Editing an antibody Fv against a bacterial transcriptional regulator domain

The surface covered by this antibody Fv is a compact patch on a small protein domain: two neighboring phenylalanines at its center, a helix carrying basic and small side chains to one side, and an exposed arginine on a nearby loop. The target is the C-terminal domain of a transcriptional regulatory protein from Bacteroidota.

Target sequence: MSHTGIEQELSHREAEILKRLCENRNQVVNTQNILLDLWGDDSFFNSRSLHVFITKLRHKLSKDERIRIVNVRGIGYKLIIN

Starting design, VH and VL: VH: QVQLQESGPGLVKPSETLSLTCTVSGGSISDRGYLWGWIRQPPGKGLEWIGSIESRGSADYNPSLKSRVTISVDTSKNQFSLKMNSMTAADTAVYYCAREDDYYDEDDGSERWEYFYYWGQGTLVTVSS VL: QSALTQPPSVSGAPGQRVAISCTGSSANIDDAGDVHWYQQLPRTAPKLLIYGNSNRPSGVPDRFSGSQSGTSASLVITGLQPEDEADYFCQSFDYYAVAIVFGTGTKVTVL

This is the structural model for those sequences.
């Protein structure tokens, strides 16, 4: 995703996660649903992996101040566009 | 103080199944914030993570071993176990069980990596006919 | 078998400084996760030496320190002692493979 004329390449997994968050923008996407869809199960290590991908997405999206990915603890992630 | 002790056969024939058990004492396998792992080390070589399990039975495995490994937990006995099918000479190693401590840093919103704080003494498993 | 790369050996005289590198990738070091270090004395189980890049568990002397930058981590031993002669392993999480990975190991020899 590019907003300020600066482009960063997304990994395949990053793009798949972002797509799901964008399709449900401003709504919580359940962690278990992301994990079952993209990893095949919701193990502890898969959940850790998802969190790392979210962190990398936050970093890559940080130049667009309108976009935030928030962690709704115990439930999932929400992409907010102001 | 938590202690872990591996038990099982020291000799396994080629193509057969290794079965090891780790007994936990000085603490409960059901305590929150821990995972229970198996790691092996071929003689004179490095460490290889085999897999980890939480007390409710959810497990993660090294992808290179996943097709032939099963880890299980028995909370009533305070134990967790390793089964590895189709053993070959390349599987000869010291097998360790260990407790993985969970670390989470709420201030920066990141989850930190689990590390192996308590280790068993290790048990040598030789694969030979 | 993905592994973090370490030099096979380093050596130093008592009192000297030695450094052990641990090199990985953006999938297993960098911002992906923290690096942990283990000391393994001959014929013993590994012992946690450093966790979370730079934290020492209780009982580990302050001559052991760790750091991480980019896709590499480093363990430094200052004031090298004869009892520091051991194998040292780094460890991280590879978020792409979804696996714990260890380094190849470094033998420290005290001359």
């Amino acid at each position: 995703m590019s907003h300020t004329g600066i482009e960063q390449e997304l990994s395949h997994r990053e793009a798949e996660i972002l797509k799901r968050l964008c399709e449900n923008r401003n709504q919580v996407v359940n962690t278990q649903n992301i994990l079952l869809d993209l990893w095949g199960d919701d193990s502890f290590f898969n959940s850790r992996s998802l969190h790392v991908f979210i962190t990398k997405l936050r970093h890559k999206l940080s130049k667009d101040e309108r976009i935030r990915i928030v962690n709704v603890r115990g439930i999932g992630y929400k992409l907010i566009i102001n | 103080q938590v202690q872990l002790q591996e038990s099982g056969p020291g000799l396994v024939k080629p193509s057969e199944t290794l079965s090891l058990t780790c007994t936990v004492s000085g603490g409960s396998i059901s305590d929150r914030g821990y995972l229970w792992g198996w790691i092996r080390q071929p003689p004179g070589k490095g460490l290889e993570w085999i897999g980890s399990i939480e007390s409710r039975g959810s497990a993660d495995y090294n992808p290179s071993l996943k097709s032939r490994v099963t880890i299980s937990v028995d909370t009533s006995k305070n134990q967790f176990s390793l089964k590895m099918n189709s053993m070959t000479a390349a599987d000869t190693a010291v097998y360790y069980c260990a407790r993985e401590d969970d670390y989470y840093d709420e201030d920066d919103g990141s989850e930190r990596w689990e590390y192996f704080y308590y280790w068993g003494q290790g048990t040598l498993v030789t694969v030979s006919s | 078998q993905s592994a973090l790369t370490q030099p096979p050996s380093v050596s130093g005289a008592p009192g000297q400084r030695v450094a052990i590198s641990c090199t990985g990738s953006s999938a297993n070091i960098d911002d992906a996760g923290d690096v942990h270090w283990y000391q393994q004395l001959p014929r013993t189980a590994p012992k946690l030496l450093i966790y979370g890049n730079s934290n020492r568990p209780s009982g580990v002397p302050d001559r052991f320190s760790g750091s991480q930058s980019g896709t590499s981590a480093s363990l430094v031993i200052t004031g090298l002692q004869p009892e520091d002669e051991a194998d040292y392993f780094c460890q991280s999480f590879d978020y792409y493979a979804v696996a714990i990975v260890f380094g190849t190991g470094t033998k420290v020899t005290v001359l």

Residues were numbered sequentially along each chain. Every structure and every outcome described here was computed; none was measured.

In the starting model, VH Leu35 and Trp49 and VL Phe93, Val98 and Ile100 lay against target Phe45. VL Tyr95 reached along the helix to Lys56. VH Glu114 formed a salt bridge with target Arg48, and VH Glu106 formed one with target Arg73. Each variant below was compared with the working design, the best found up to that point.

1. The predicted binding call for VH S52P + VL F93L against the target was a loss. In the working design, VH Ser52, in CDR-H2, only grazed target Phe45, while VL Phe93, in CDR-L3, lay against target Phe45, Arg48 and Ser49. The variant's modelled pose was too uncertain to show what replaced those contacts. With two edits made together, the loss could not be assigned to either. The working design stayed as it was.

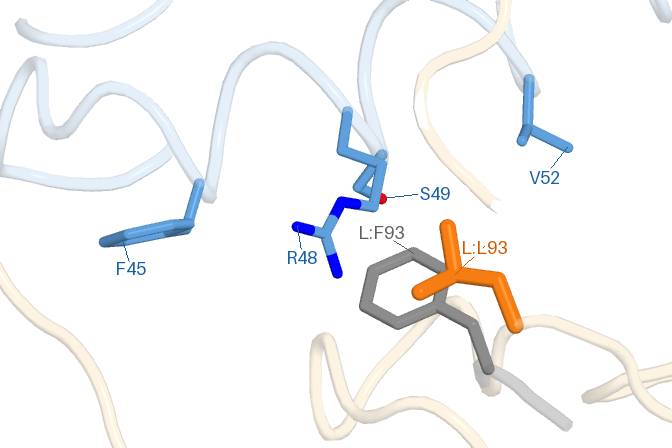
Close-up of VL F93L, with the old side chain in gray, the new one in orange and target residues Phe45, Arg48, Ser49 and Val52 in blue. These views use one predicted model apiece and draw its polar contacts as dashes; the text goes by what most predictions agree on, which may be fewer bonds.

2. As a variant of the working design, VH D60W + VH E111Y was predicted to be a much weaker binder of the target. VH Asp60, in CDR-H2, had hydrogen bonded through its side chain to target Ser43 and to the backbone of target Phe45. VH Glu111, in CDR-H3, had touched target Arg48 and His51, with a backbone hydrogen bond to His51. No trustworthy pose came back for the variant. Both edits replaced an acid with a large aromatic, which may have cost useful charge, but their effects could not be separated. The working design was kept.

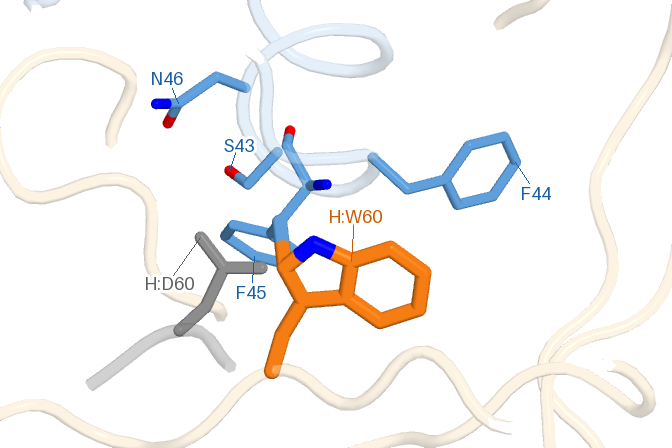
Close-up of VH D60W with target residues Ser43, Phe44, Phe45 and Asn46.

3. Predicted binding by the VL F93L variant trailed that of the working design. Here the CDR-L3 edit stood alone, so this change was enough by itself to produce a predicted loss. Phe93 had rested on target Phe45, Arg48 and Ser49; where Leu93 would sit could not be modelled reliably. Leucine is nonpolar too, so the missing aromatic ring was the likelier problem. The edit was not carried forward.

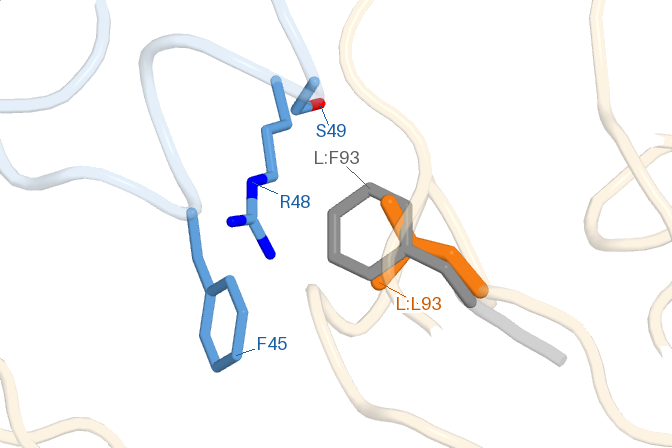
Close-up of VL F93L with target residues Phe45, Arg48 and Ser49.

4. The VH E114F variant probably binds more strongly, by prediction, than the design it came from. Glu114, in CDR-H3, had made a salt bridge with target Arg48; Phe114 instead lay against that same arginine. VH Leu35 lost its contact with target Phe45 in the new model. An aromatic ring can rest favorably on an arginine side chain, which may be why giving up the charge pair was tolerated. This variant became the working design.

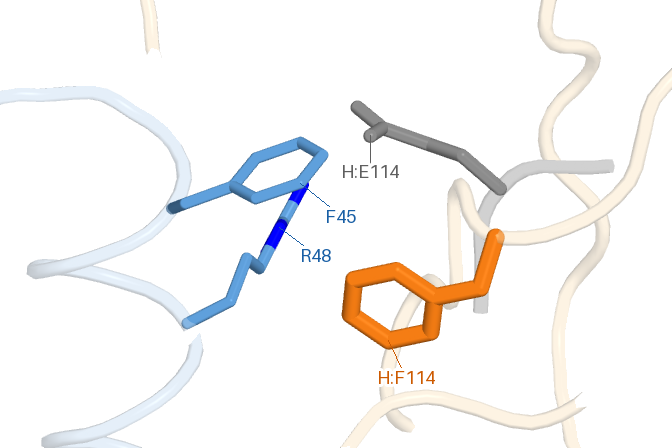
Close-up of VH E114F with target residues Phe45 and Arg48.

5. The predicted binding call for VH D60Y + VH W113S + VL F93Y against the target was a large loss. Asp60 still held its hydrogen bonds to target Ser43 and the Phe45 backbone, and VL Phe93 still covered target Phe45 and Arg48. VH Trp113, in CDR-H3, made only slight contact with Arg48. The model could not place the triple variant with confidence. Two of the three edits altered well-engaged residues, but the blame could not be divided among them. The working design did not change.

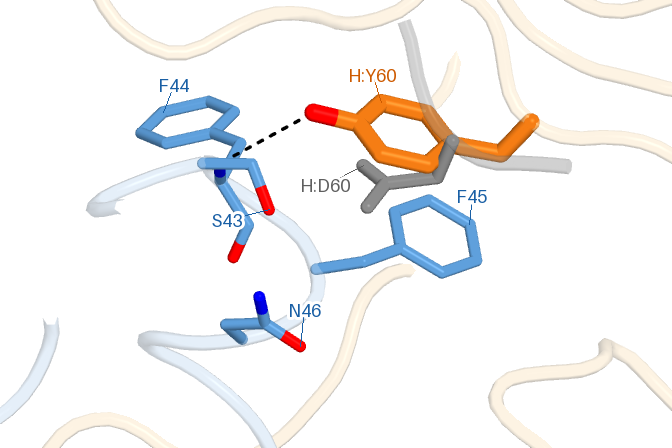
Close-up of VH D60Y with target residues Ser43, Phe44, Phe45 and Asn46.

6. As a variant of the working design, VL Y95V was predicted to be a weaker binder of the target. Tyr95, in CDR-L3, had given a backbone hydrogen bond to target Ser49 while its side chain covered Ser49, Val52, Phe53 and Lys56. The new pose was unreliable, so the fate of those contacts was unknown. Valine is much smaller and has no ring, which probably left part of this surface uncovered. Tyr95 was retained.

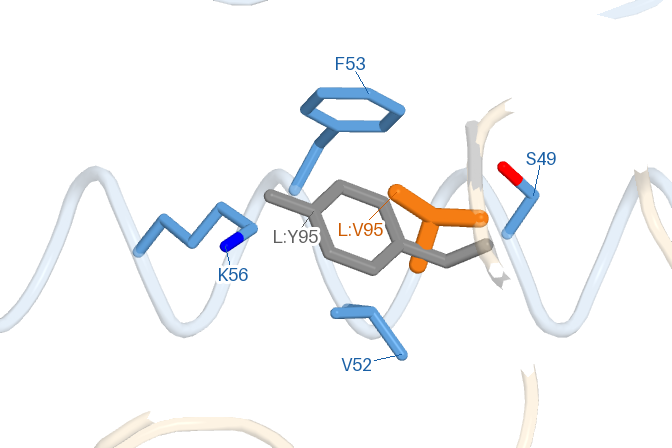
Close-up of VL Y95V with target residues Ser49, Val52, Phe53 and Lys56.

7. Predicted binding by the VH E111P + VL A32L variant surpassed that of the working design. By this stage, VH Glu111 had no lasting contact with the target; Pro111 settled against target His51. VL Ala32, in CDR-L1, had just brushed target Val52, whereas Leu32 lay on Thr55 and Lys56. Both edits added nonpolar contact, a plausible source of the gain, though the pair had to share the credit. Both were carried forward.

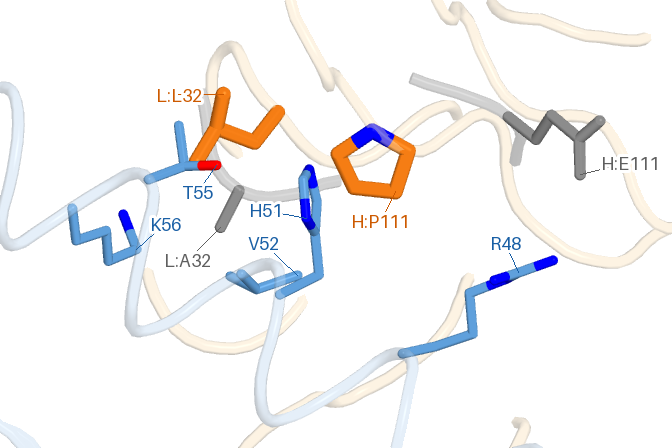
Close-up of VL A32L and VH E111P with target residues Arg48, His51, Val52, Thr55 and Lys56.

8. The VL F93Y variant probably binds much less strongly, by prediction, than the working design. Phe93 was resting on target Phe45 at this point, and the model gave no dependable position for Tyr93. Tyrosine keeps the aromatic ring and adds a hydroxyl, so the extra polar group was probably unwelcome in this largely nonpolar spot. Phe93 stayed.

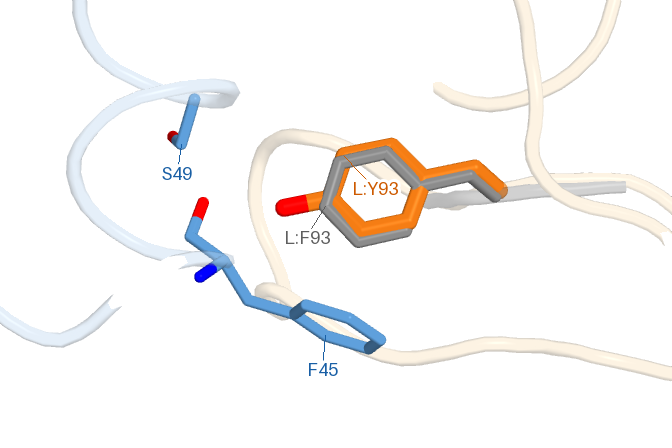
Close-up of VL F93Y, with the variant laid onto the earlier design's pose, and target residues Phe45 and Ser49.

9. The predicted binding call for VH G109E against the target was a gain. Gly109, in CDR-H3, had no steady contact with the target, while Glu109 lay against target Thr55. Elsewhere in the loop, VH Asp105 gained a salt bridge with target Arg73, and VH Glu106 gained contact with Arg73 and a hydrogen bond to Asn71. VH Pro111 lost its contact with target His51. The gain may have come largely from the acidic loop engaging Arg73 more fully. This edit joined the working design.

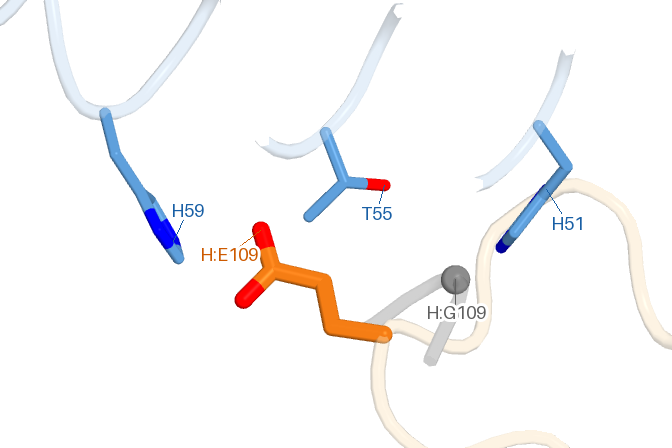
Close-up of VH G109E with target residues His51, Thr55 and His59.

10. As a variant of the updated working design, VL Y95V was again predicted to be a weaker binder of the target. This time the pose was clear enough to read. Val95 kept the backbone hydrogen bond to target Ser49 and still touched Val52 and Phe53, but side-chain contact with Ser49 and Lys56 was gone. VH Asp107 also lost a hydrogen bond to target Asn71, and VL Phe93 lost contact with Arg48. Valine's smaller size fits the reduced coverage. Tyr95 remained.

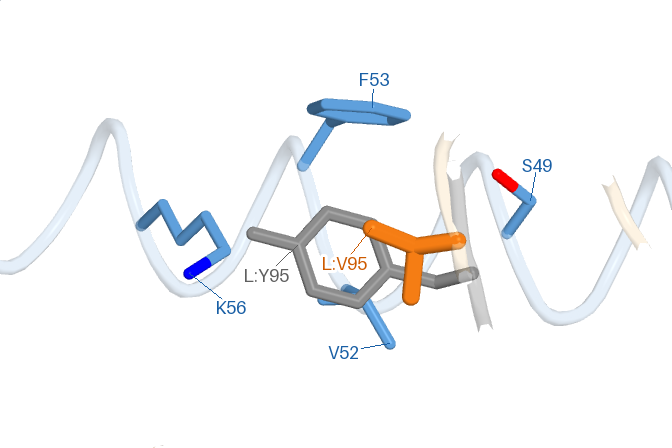
Close-up of VL Y95V with target residues Ser49, Val52, Phe53 and Lys56.

11. Predicted binding by the VH D60Q variant trailed that of the working design by a wide margin. Gln60 still touched target Phe45 but lost Asp60's hydrogen bonds to Ser43 and the Phe45 backbone. VH Leu35 regained Phe45, yet VH Asp102 lost both its contact with target Phe44 and its salt bridge with Arg48, and VH Tyr104 came away from Arg48. Glutamine is polar but uncharged, so the acid itself probably mattered. Asp60 was kept.

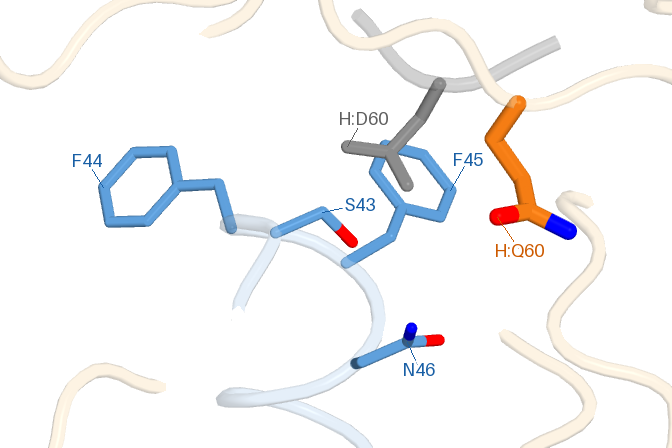
Close-up of VH D60Q with target residues Ser43, Phe44, Phe45 and Asn46.

12. The VL F93V variant probably binds much less strongly, by prediction, than the working design. Phe93 had covered target Phe45 and Arg48, and the modelled pose with Val93 was not reliable enough to interpret. Valine is nonpolar but small and has no ring, so it probably could not fill the same role. The working design stood.

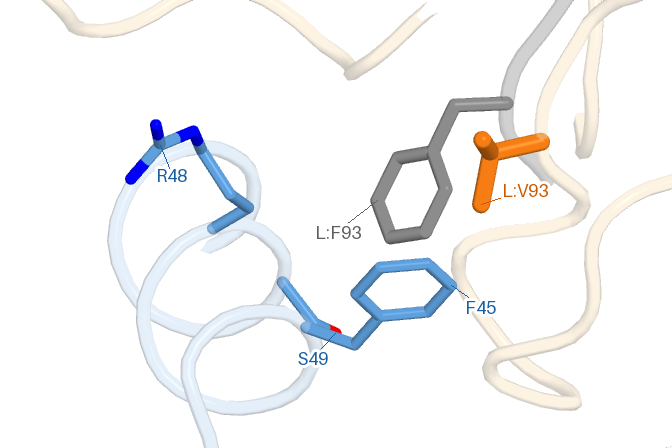
Close-up of VL F93V with target residues Phe45, Arg48 and Ser49.

13. The predicted binding call for VH D60W against the target was a large loss. Trp60 kept a hydrogen bond to target Ser43 and spread over Ser43, Phe44 and Phe45, but the bond to the Phe45 backbone disappeared. VH Glu109 gained a salt bridge with target Arg58 and VL Tyr95 a hydrogen bond to Lys56. Against that, VH Ser52 left Phe45, VH Asp102 left Phe44, and VH Asp105 lost its salt bridge with Arg73. Losing the acid may have outweighed the added contact, though the contacts alone did not explain so large a drop. The edit was dropped.

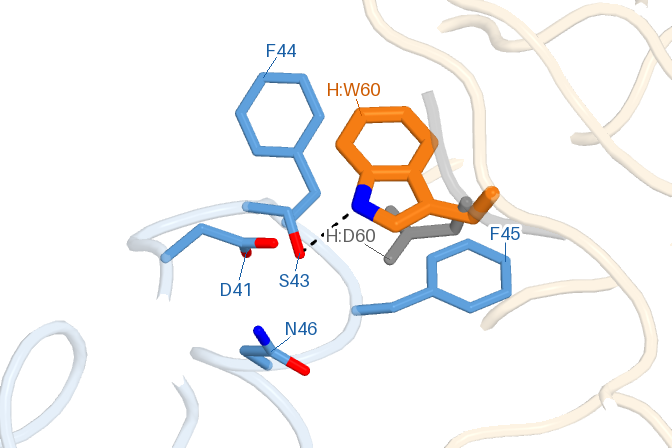
Close-up of VH D60W with target residues Asp41, Ser43, Phe44, Phe45 and Asn46.

14. As a variant of the working design, VH Y34S + VH D102T + VH D107E was predicted to be a much stronger binder of the target. Residue 34, in CDR-H1, had no steady contact before or after. In CDR-H3, Asp102 gave up its contact with target Phe44 and its salt bridge with Arg48, and Thr102 barely reached Phe44. Asp107's hydrogen bond to Asn71 and salt bridge with Arg73 gave way to a backbone hydrogen bond from Glu107 to Arg73. VH Leu35 returned to Phe45, and VH Glu54 gained contact with Ser43 and a hydrogen bond to the Phe44 backbone. However, VH Asp60 lost its bond to the Phe45 backbone, VH Ser52 left Phe45, and VH Tyr104 left Arg48. This mixed exchange did not account for the size of the gain, and no single edit could be credited. All three entered the working design.

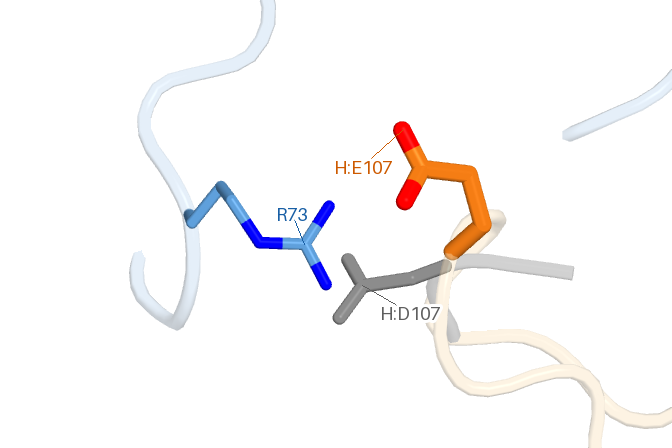
Close-up of VH D107E, with the old binder laid onto the new pose, and target residue Arg73.

15. Predicted binding by the VL L32S variant trailed that of the working design. Leu32 had given a backbone hydrogen bond to target Arg48 while its side chain covered Val52, Thr55 and Lys56. Ser32 kept only the backbone bond. VH Glu54 also lost contact with Ser43, and VL Ser26 lost a backbone hydrogen bond to Lys56. A small polar side chain probably could not replace leucine's nonpolar cover. Leu32 stayed.

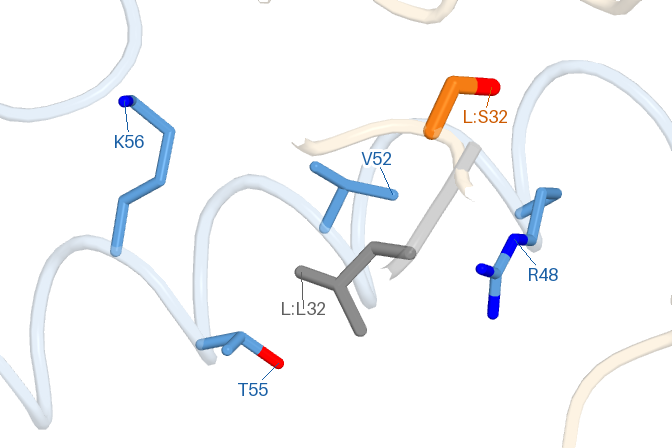
Close-up of VL L32S with target residues Arg48, Val52, Thr55 and Lys56.

The best design overall was therefore the variant from paragraph 14, predicted to bind far more strongly than the start. It carried VH Y34S, D102T, D107E, G109E, E111P and E114F, and VL A32L.

Final design, VH and VL: VH: QVQLQESGPGLVKPSETLSLTCTVSGGSISDRGSLWGWIRQPPGKGLEWIGSIESRGSADYNPSLKSRVTISVDTSKNQFSLKMNSMTAADTAVYYCAREDTYYDEEDESPRWFYFYYWGQGTLVTVSS VL: QSALTQPPSVSGAPGQRVAISCTGSSANIDDLGDVHWYQQLPRTAPKLLIYGNSNRPSGVPDRFSGSQSGTSASLVITGLQPEDEADYFCQSFDYYAVAIVFGTGTKVTVL

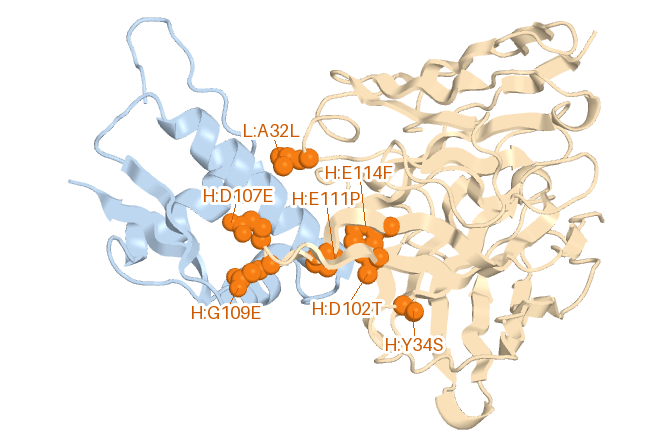
The whole final complex, with the target in pale blue, the binder in pale orange and the side chains that differ from the start as orange spheres.

What did this target want from a binder? At its center, the predictions favored nonpolar cover for Phe44 and Phe45, supplied in the final model by VH Leu35, Trp49 and Phe114 and by VL Phe93, Val98 and Ile100. VL position 93 was the strictest of these: leucine, valine and tyrosine each scored as losses on their own, which favors a plain aromatic ring without a hydroxyl.

VH position 60 favored aspartate. Glutamine and tryptophan were each much worse alone, and tyrosine failed only in company, so its own effect is unproven. Along the helix, the predictions favored a large aromatic at VL 95 and a nonpolar side chain at VL 32, where serine lost ground. At VH 114, phenylalanine was preferred to glutamate beside Arg48.

Charge mattered around the rim. In the final model, VH Asp108 paired with Arg48, VH Glu109 with Arg73, VL Asp30 with Lys56, and VH Arg56 with target Asp42. Of these, only the glutamate at 109 was tested by an edit, and it was favored over glycine. VH Arg112 sat close to Arg48 with the same charge, a possible weakness that no variant examined. The separate contributions of VH Ser34, Thr102, Glu107 and Pro111 also remain open.

For a new binder, then, the predictions favor keeping the aromatic and nonpolar center intact, holding an acid at VH 60, and placing acids near the target's basic rim. They advise against trimming VL 93, 95 or 32, and against adding polarity at VL 93.